A tryptophan on one helix, with a second tryptophan in a nearby loop and several aspartates around them, marks the site considered here. The target is a DNA mimic protein DMP19 C-terminal domain-containing protein from Verrucomicrobiota, and the binder is a nanobody. All structures and changes in binding come from computation on predicted interfaces, and none is measured.

Target sequence, possibly one domain of the protein: MNVDLAAQRAMDHLAKVGFDHLSESERILAAVWQFAAGVSNNGFAGYYTSRWADLAFYVPAALQQIGAAGLAEIDRQANALFGPDGPSPECKVRASQLQQLGGAVQRKLAALDDRYFDIKEDVDELLGTWFRRLSAAGSR

Starting nanobody: QVQLVESGGGLVRTGGSLRLSCAASGSILRRRAVKWYRQAPGLQREWIATIMLFIPAEYASSVEGRFTGSRENEETVYLYLNNLEPEDTAVYYCEVYDYRRRVSYWGQGTQVTVSS

Here is the predicted structure of the unmutated complex.
Amino acid sequence: MNVDLAAQRAMDHLAKVGFDHLSESERILAAVWQFAAGVSNNGFAGYYTSRWADLAFYVPAALQQIGAAGLAEIDRQANALFGPDGPSPECKVRASQLQQLGGAVQRKLAALDDRYFDIKEDVDELLGTWFRRLSAAGSR
Amino acid sequence: QVQLVESGGGLVRTGGSLRLSCAASGSILRRRAVKWYRQAPGLQREWIATIMLFIPAEYASSVEGRFTGSRENEETVYLYLNNLEPEDTAVYYCEVYDYRRRVSYWGQGTQVTVSS
């Protein structure tokens, strides 16, 4: 099974049962895939205002697990802009958080967009490699 | 640079069907929304569909129920045009927005002509 199909199934399962009922591998697949899609299409600000960021609180740990340490640091800095509690897993609450933070935070998110697009880490390759290793170990 | 190529247009009778494709260089489409537009002679481009992986496609009301988008891989998006009418005669374009550069990439279009 390729990693994109596995991510699709993880996101379908997330929608049915919620984050707390996913396996760790499903959580990583869903969080990383949604992060990459959300930020690539809309930047961090757009990502945080969409349901794609419901797992934003988990994304730094997920990126670290697949070996994307630089992206994990960028995302930690983005999450930290929400304060010590981070971005809410509830889309409406998170959108309100972001709106209350104002223009200075929006400019910091734009700078993090630049870092995201300039980083040399290839999230697609890292996620794929991690998934292949996971699948090989699990088939024992 | 992203290059998009539409294909699959042609001449078809009323009630007929066509399959349009939008192919992109490399894997740029993997997580990107692909939008379909059409432009009839003398009119402005009209959005007709948005195709994205893992999310149900969206359609303009003028084509909903007749046109279906699908995606086979990260390099190609399809638009199936069914029950075509003369009013569907237009050049059909696909578009991808590059957020990093704040620019839209367009293909050169594919002509669809529906005869009565």

Numbering runs sequentially along each chain and follows no antibody scheme. The nanobody initially meets the target through R30 and R31 in CDR1, M52, F54 and I55 in CDR2, and Y99 and R100 in CDR3, while its framework E74 lies near the target's like-charged D4. Every swap is made in the nanobody, and each candidate is compared with the template, the best design so far.

## Candidate 1: R100V

When R100V is introduced, the predicted complex is weaker. The CDR3 arginine lies against the target's F117 and forms a salt bridge with D118. Valine is short and uncharged, and the variant cannot be placed reliably on the target, plausibly because both reach and charge are lost. The template is unchanged.

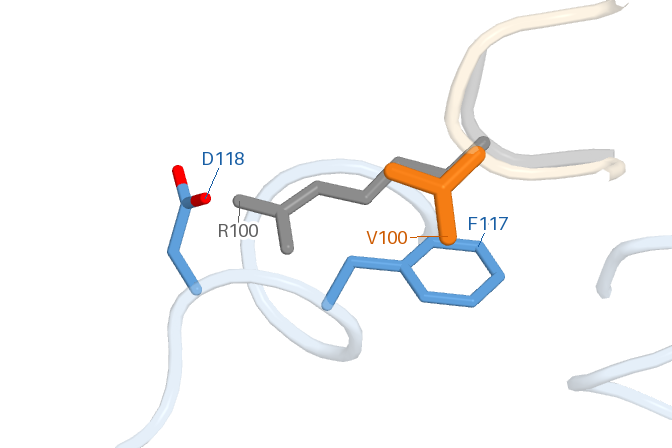
R100V beside the target's F117 and D118, laid onto the earlier pose, with the old side chain gray, the new one orange and target residues blue. Throughout, dashed lines are the polar contacts of just the one model drawn; some don't hold up in repeat predictions, and the text doesn't count them.

## Candidate 2: Y99F

The verdict on Y99F is that it stabilizes the modelled complex. The CDR3 tyrosine rests against the target's N41, N42, G43 and F117 and hydrogen-bonds to D113. Phenylalanine keeps the packing and gives up the hydrogen bond. One reading is that the bond does not repay the cost of taking a hydroxyl out of water. Y99F enters the template.

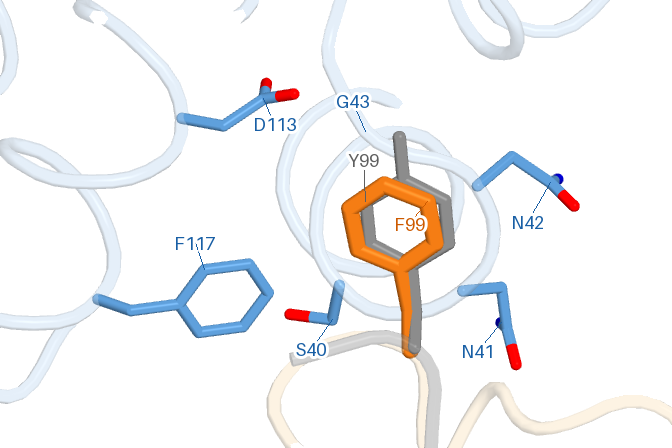
Y99F among the target's N41, N42, G43, D113 and F117.

## Candidate 3: L53T

When L53T is introduced into the template, predicted binding declines. In the current model, this CDR2 leucine leans on the target's helical tryptophan, W33. Threonine offers an indole ring less nonpolar surface, which may matter in this setting, and no dependable binding pose emerges. The template keeps L53.

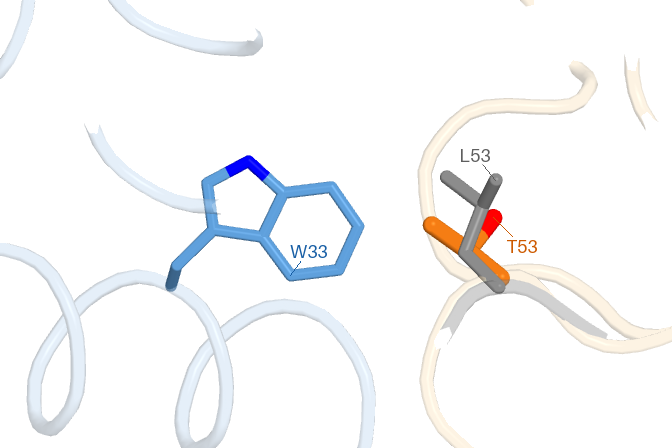
L53T near the target's W33, laid onto the earlier pose.

## Candidate 4: L53T/F54H

Against the target, L53T/F54H is predicted to perform worse than the template. The nanobody's L53 contacts the target's W33, and its F54 covers Q8, M11 and W33. Both swaps make this part of CDR2 more polar, and the variant's placement is uncertain. Since L53T is already unfavorable by itself, the histidine's share is unclear. Neither swap is kept.

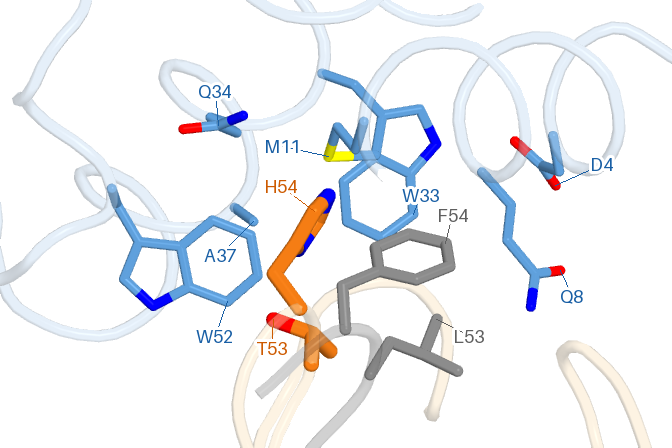
L53T/F54H laid onto the earlier pose, near the target's Q8, M11 and W33.

## Candidate 5: F54H

Taken alone, F54H is expected to bind less tightly than the template. Histidine preserves a flat ring but is smaller and more polar than phenylalanine, and again the model settles on no trustworthy pose. In this template, the nonpolar cover over the target's M11 and W33 appears hard to spare, and F54 stays.

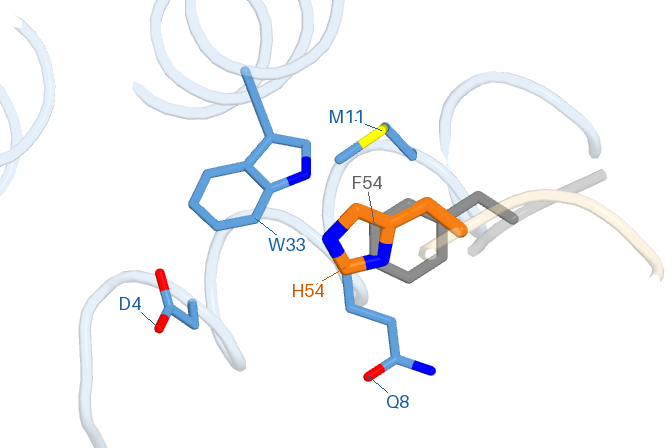
F54H with the target's D4, Q8, M11 and W33.

## Candidate 6: R100L

R100L hurts predicted binding. Besides its packing and its salt bridge to the target's D118, the nanobody's arginine now hydrogen-bonds to the backbone of F117. Leucine is longer than valine, but its side chain can make neither polar interaction, and its pose is equally unresolved. The two results suggest that hydrophobic bulk is insufficient here. R100 remains.

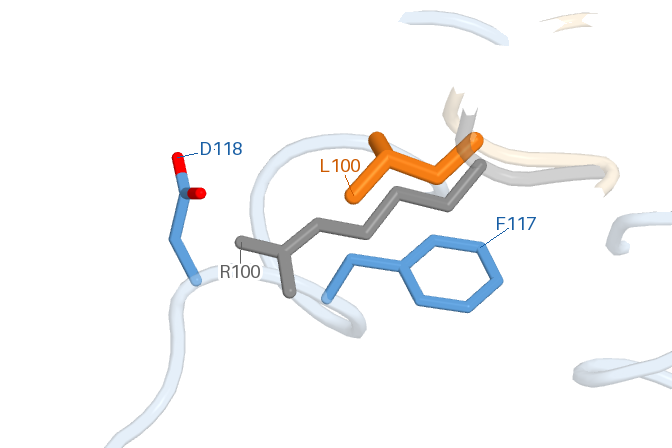
R100L beside the target's F117 and D118.

## Candidate 7: R31G

When R31G is introduced, the modelled complex is far weaker. This CDR1 arginine runs along the target's W33, A36 and A37 and ends in a salt bridge with D124, while its backbone hydrogen-bonds to N41. Glycine removes the whole side chain and makes the loop more flexible. Either effect could explain why no convincing pose is found, and the swap is dropped.

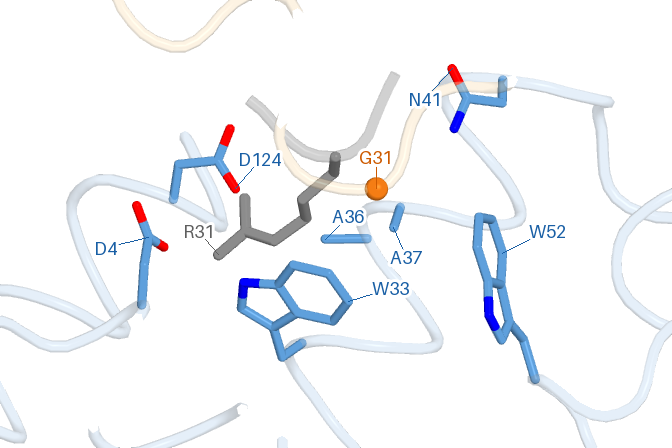
R31G with the target's W33, A36, A37, N41 and D124.

## Candidate 8: F99H

F99H is judged destabilizing in the prediction. The nanobody's phenylalanine sits against the target's N41, N42, G43 and F117, whereas the histidine variant has no well-defined placement. As with the tyrosine comparison, the less polar ring seems to suit this patch better. The template retains F99.

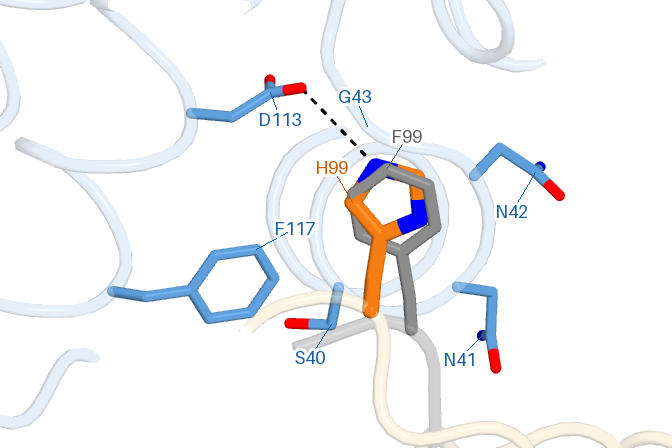
F99H among the target's N41, N42, G43 and F117.

## Candidate 9: R31K/M52Q

When R31K/M52Q is introduced into the template, predicted binding holds steady. Lysine preserves the salt bridge to the target's D124, the backbone bond to N41 and the packing against W33 and A37, though not A36. In CDR2, glutamine lies against the target's loop tryptophan, W52, as methionine does. The nanobody's A33 loses a backbone hydrogen bond to the target's N41. Similar length, and retained charge at position 31, probably explain the tolerance. The template stands.

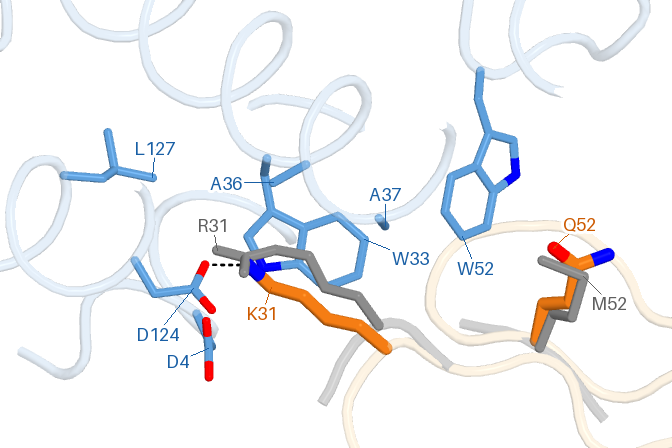
R31K/M52Q near the target's W33, A37, W52 and D124.

## Candidate 10: A33I/L53T

Against the target, A33I/L53T is computed to perform better than the template. In CDR1, isoleucine keeps alanine's backbone bond to the target's N41 and adds side-chain packing against N41 and W52. The nanobody's T53 only grazes the target's two tryptophans, and its M52 loses contact with W52.

This design differs from candidate 3 only by A33I, so the isoleucine accounts for the reversal, presumably by filling space that alanine leaves open. Whether threonine helps alongside it is untested. Both swaps enter the template.

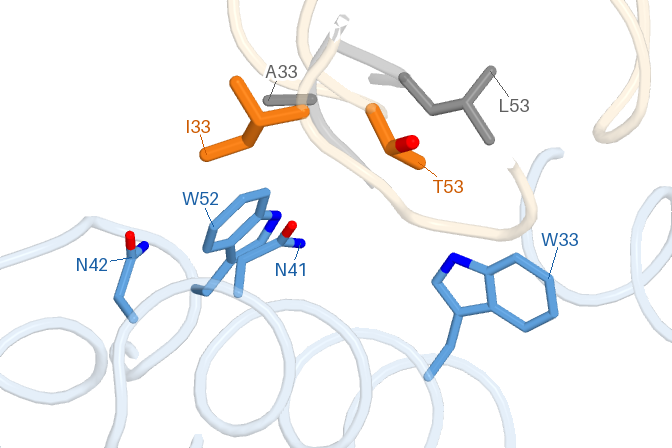
A33I/L53T with the target's W33, N41, N42 and W52.

## Candidate 11: R30G/R100G

Taken as a pair, R30G/R100G is expected to bind far less tightly than the template. In CDR1, R30 forms salt bridges with the target's D4 and D124, whereas glycine merely brushes W33. In CDR3, G100 keeps only a faint contact with the target's F117, losing the hydrogen bond and the bridge to D118. Removing positive charge opposite these aspartates is the likely cause, although the cost cannot be divided between the swaps. Both arginines stay.

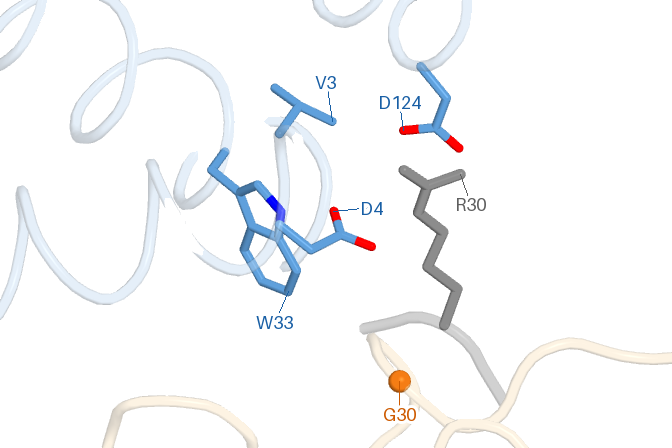
The R30G swap with the target's V3, D4, W33 and D124.

## Candidate 12: R32Y

R32Y badly hurts predicted binding. The CDR1 arginine makes only glancing contact with the target's S40 and N41, and tyrosine just reaches N41. These contacts do not explain so large a loss. The arginine might support the loop's shape or add general attraction to an acidic surface. The swap is discarded.

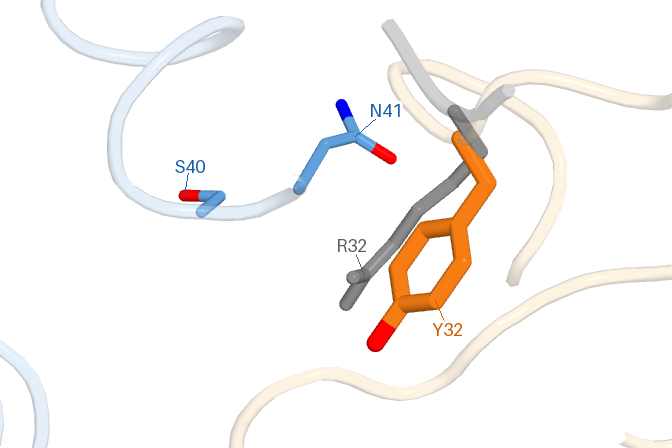
R32Y near the target's S40 and N41.

## Candidate 13: F54H

When F54H is introduced into the present template, the predicted complex is tighter. Histidine gives up phenylalanine's contact with the target's W33, stays against Q8 and M11, and gains hydrogen bonds to Q8 and D12. The nanobody's R30 also gains packing against the target's D4.

The same swap is unfavorable in candidates 4 and 5, and only A33I separates this design from candidate 4. The isoleucine may steady the interface enough for histidine to reach its polar partners. A rejected swap can therefore deserve another test once its surroundings change. F54H joins the template.

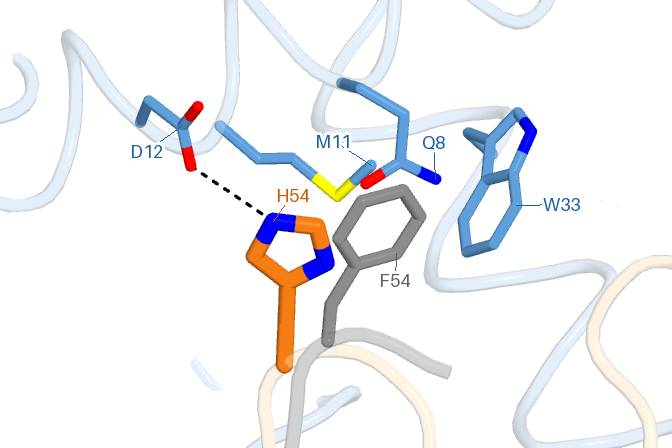
F54H with the target's Q8, M11, D12 and W33.

## Candidate 14: R31K/M52Q

The verdict on R31K/M52Q in this template is neutral for predicted binding. Lysine retains arginine's contacts with the target's W33, A36, A37, N41 and D124 and adds a salt bridge to D4. The nanobody's M52 is by now back against the target's W52, and glutamine keeps that contact. The added bridge brings no evident net gain, and the pair is not adopted.

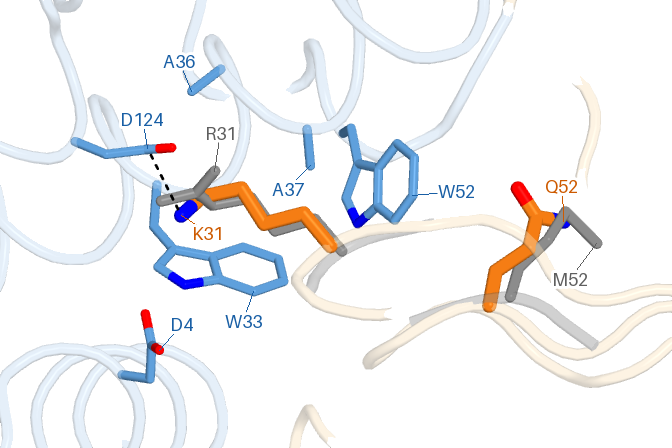
R31K/M52Q near the target's D4, W33, A36, A37, W52 and D124.

## Candidate 15: R32Y/F99T

When R32Y/F99T is introduced into the template, predicted binding declines sharply, and the variant cannot be positioned with confidence. Threonine lacks the ring that the nanobody's F99 sets against the target's N41, N42, G43 and F117. However, R32Y causes a large loss by itself in candidate 12, so the threonine's contribution is unknown. Neither swap is kept.

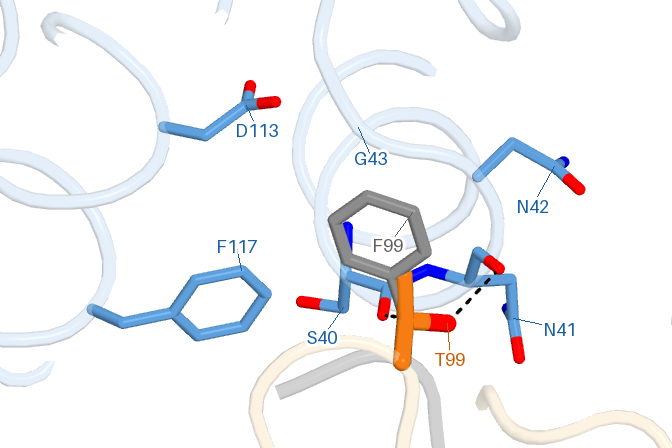
The F99T swap among the target's N41, N42, G43 and F117.

## The resulting design

The best design overall is candidate 13, which carries A33I/L53T/F54H/Y99F.

Final sequence: QVQLVESGGGLVRTGGSLRLSCAASGSILRRRIVKWYRQAPGLQREWIATIMTHIPAEYASSVEGRFTGSRENEETVYLYLNNLEPEDTAVYYCEVYDFRRRVSYWGQGTQVTVSS

It is predicted to bind far better than the starting nanobody, with moderate confidence in the modelled interface. In this model, the nanobody's T53 rests against the target's W33 and makes a backbone hydrogen bond with W52, while its I55 contacts R51 and W52. Its framework E74 lies against the target's D4 and W33 and hydrogen-bonds to Q8.

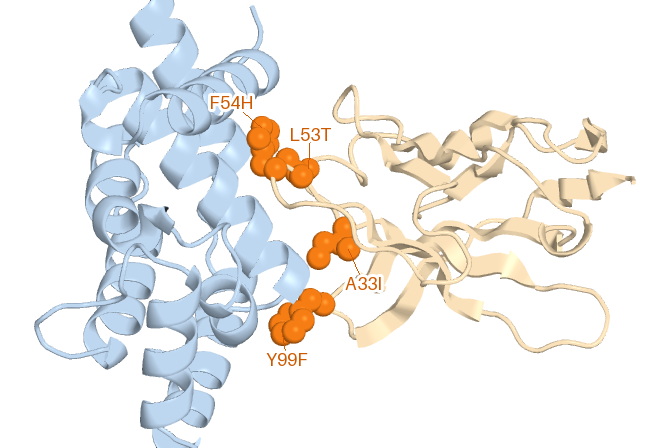
The final complex, with the target pale blue, the nanobody pale orange and the side chains that differ from the start as orange spheres.

## What this target wants from a binder

The predictions favor long, positively charged side chains opposite the target's aspartates. Nanobody position 31 stretches along the target's W33 helix to reach D124, and it takes arginine or, at least alongside M52Q, lysine. Arginine at 100 serves the target's F117 and D118. Arginine at 30 bridges the target's D4 and D124, though it is never tested alone.

They also favor nonpolar packing around the target's N41, with phenylalanine at nanobody position 99 and isoleucine at 33, which also reaches the target's W52. With that isoleucine present, threonine is accommodated at 53, and histidine at 54 is preferred opposite the target's Q8 and D12.

The nanobody changes to avoid, by these predictions, are glycine at 31, uncharged aliphatic residues at 100, more polar rings at 99, and the polar swaps at 53 and 54 without I33. R32 is also best retained, despite its slight contact with the target.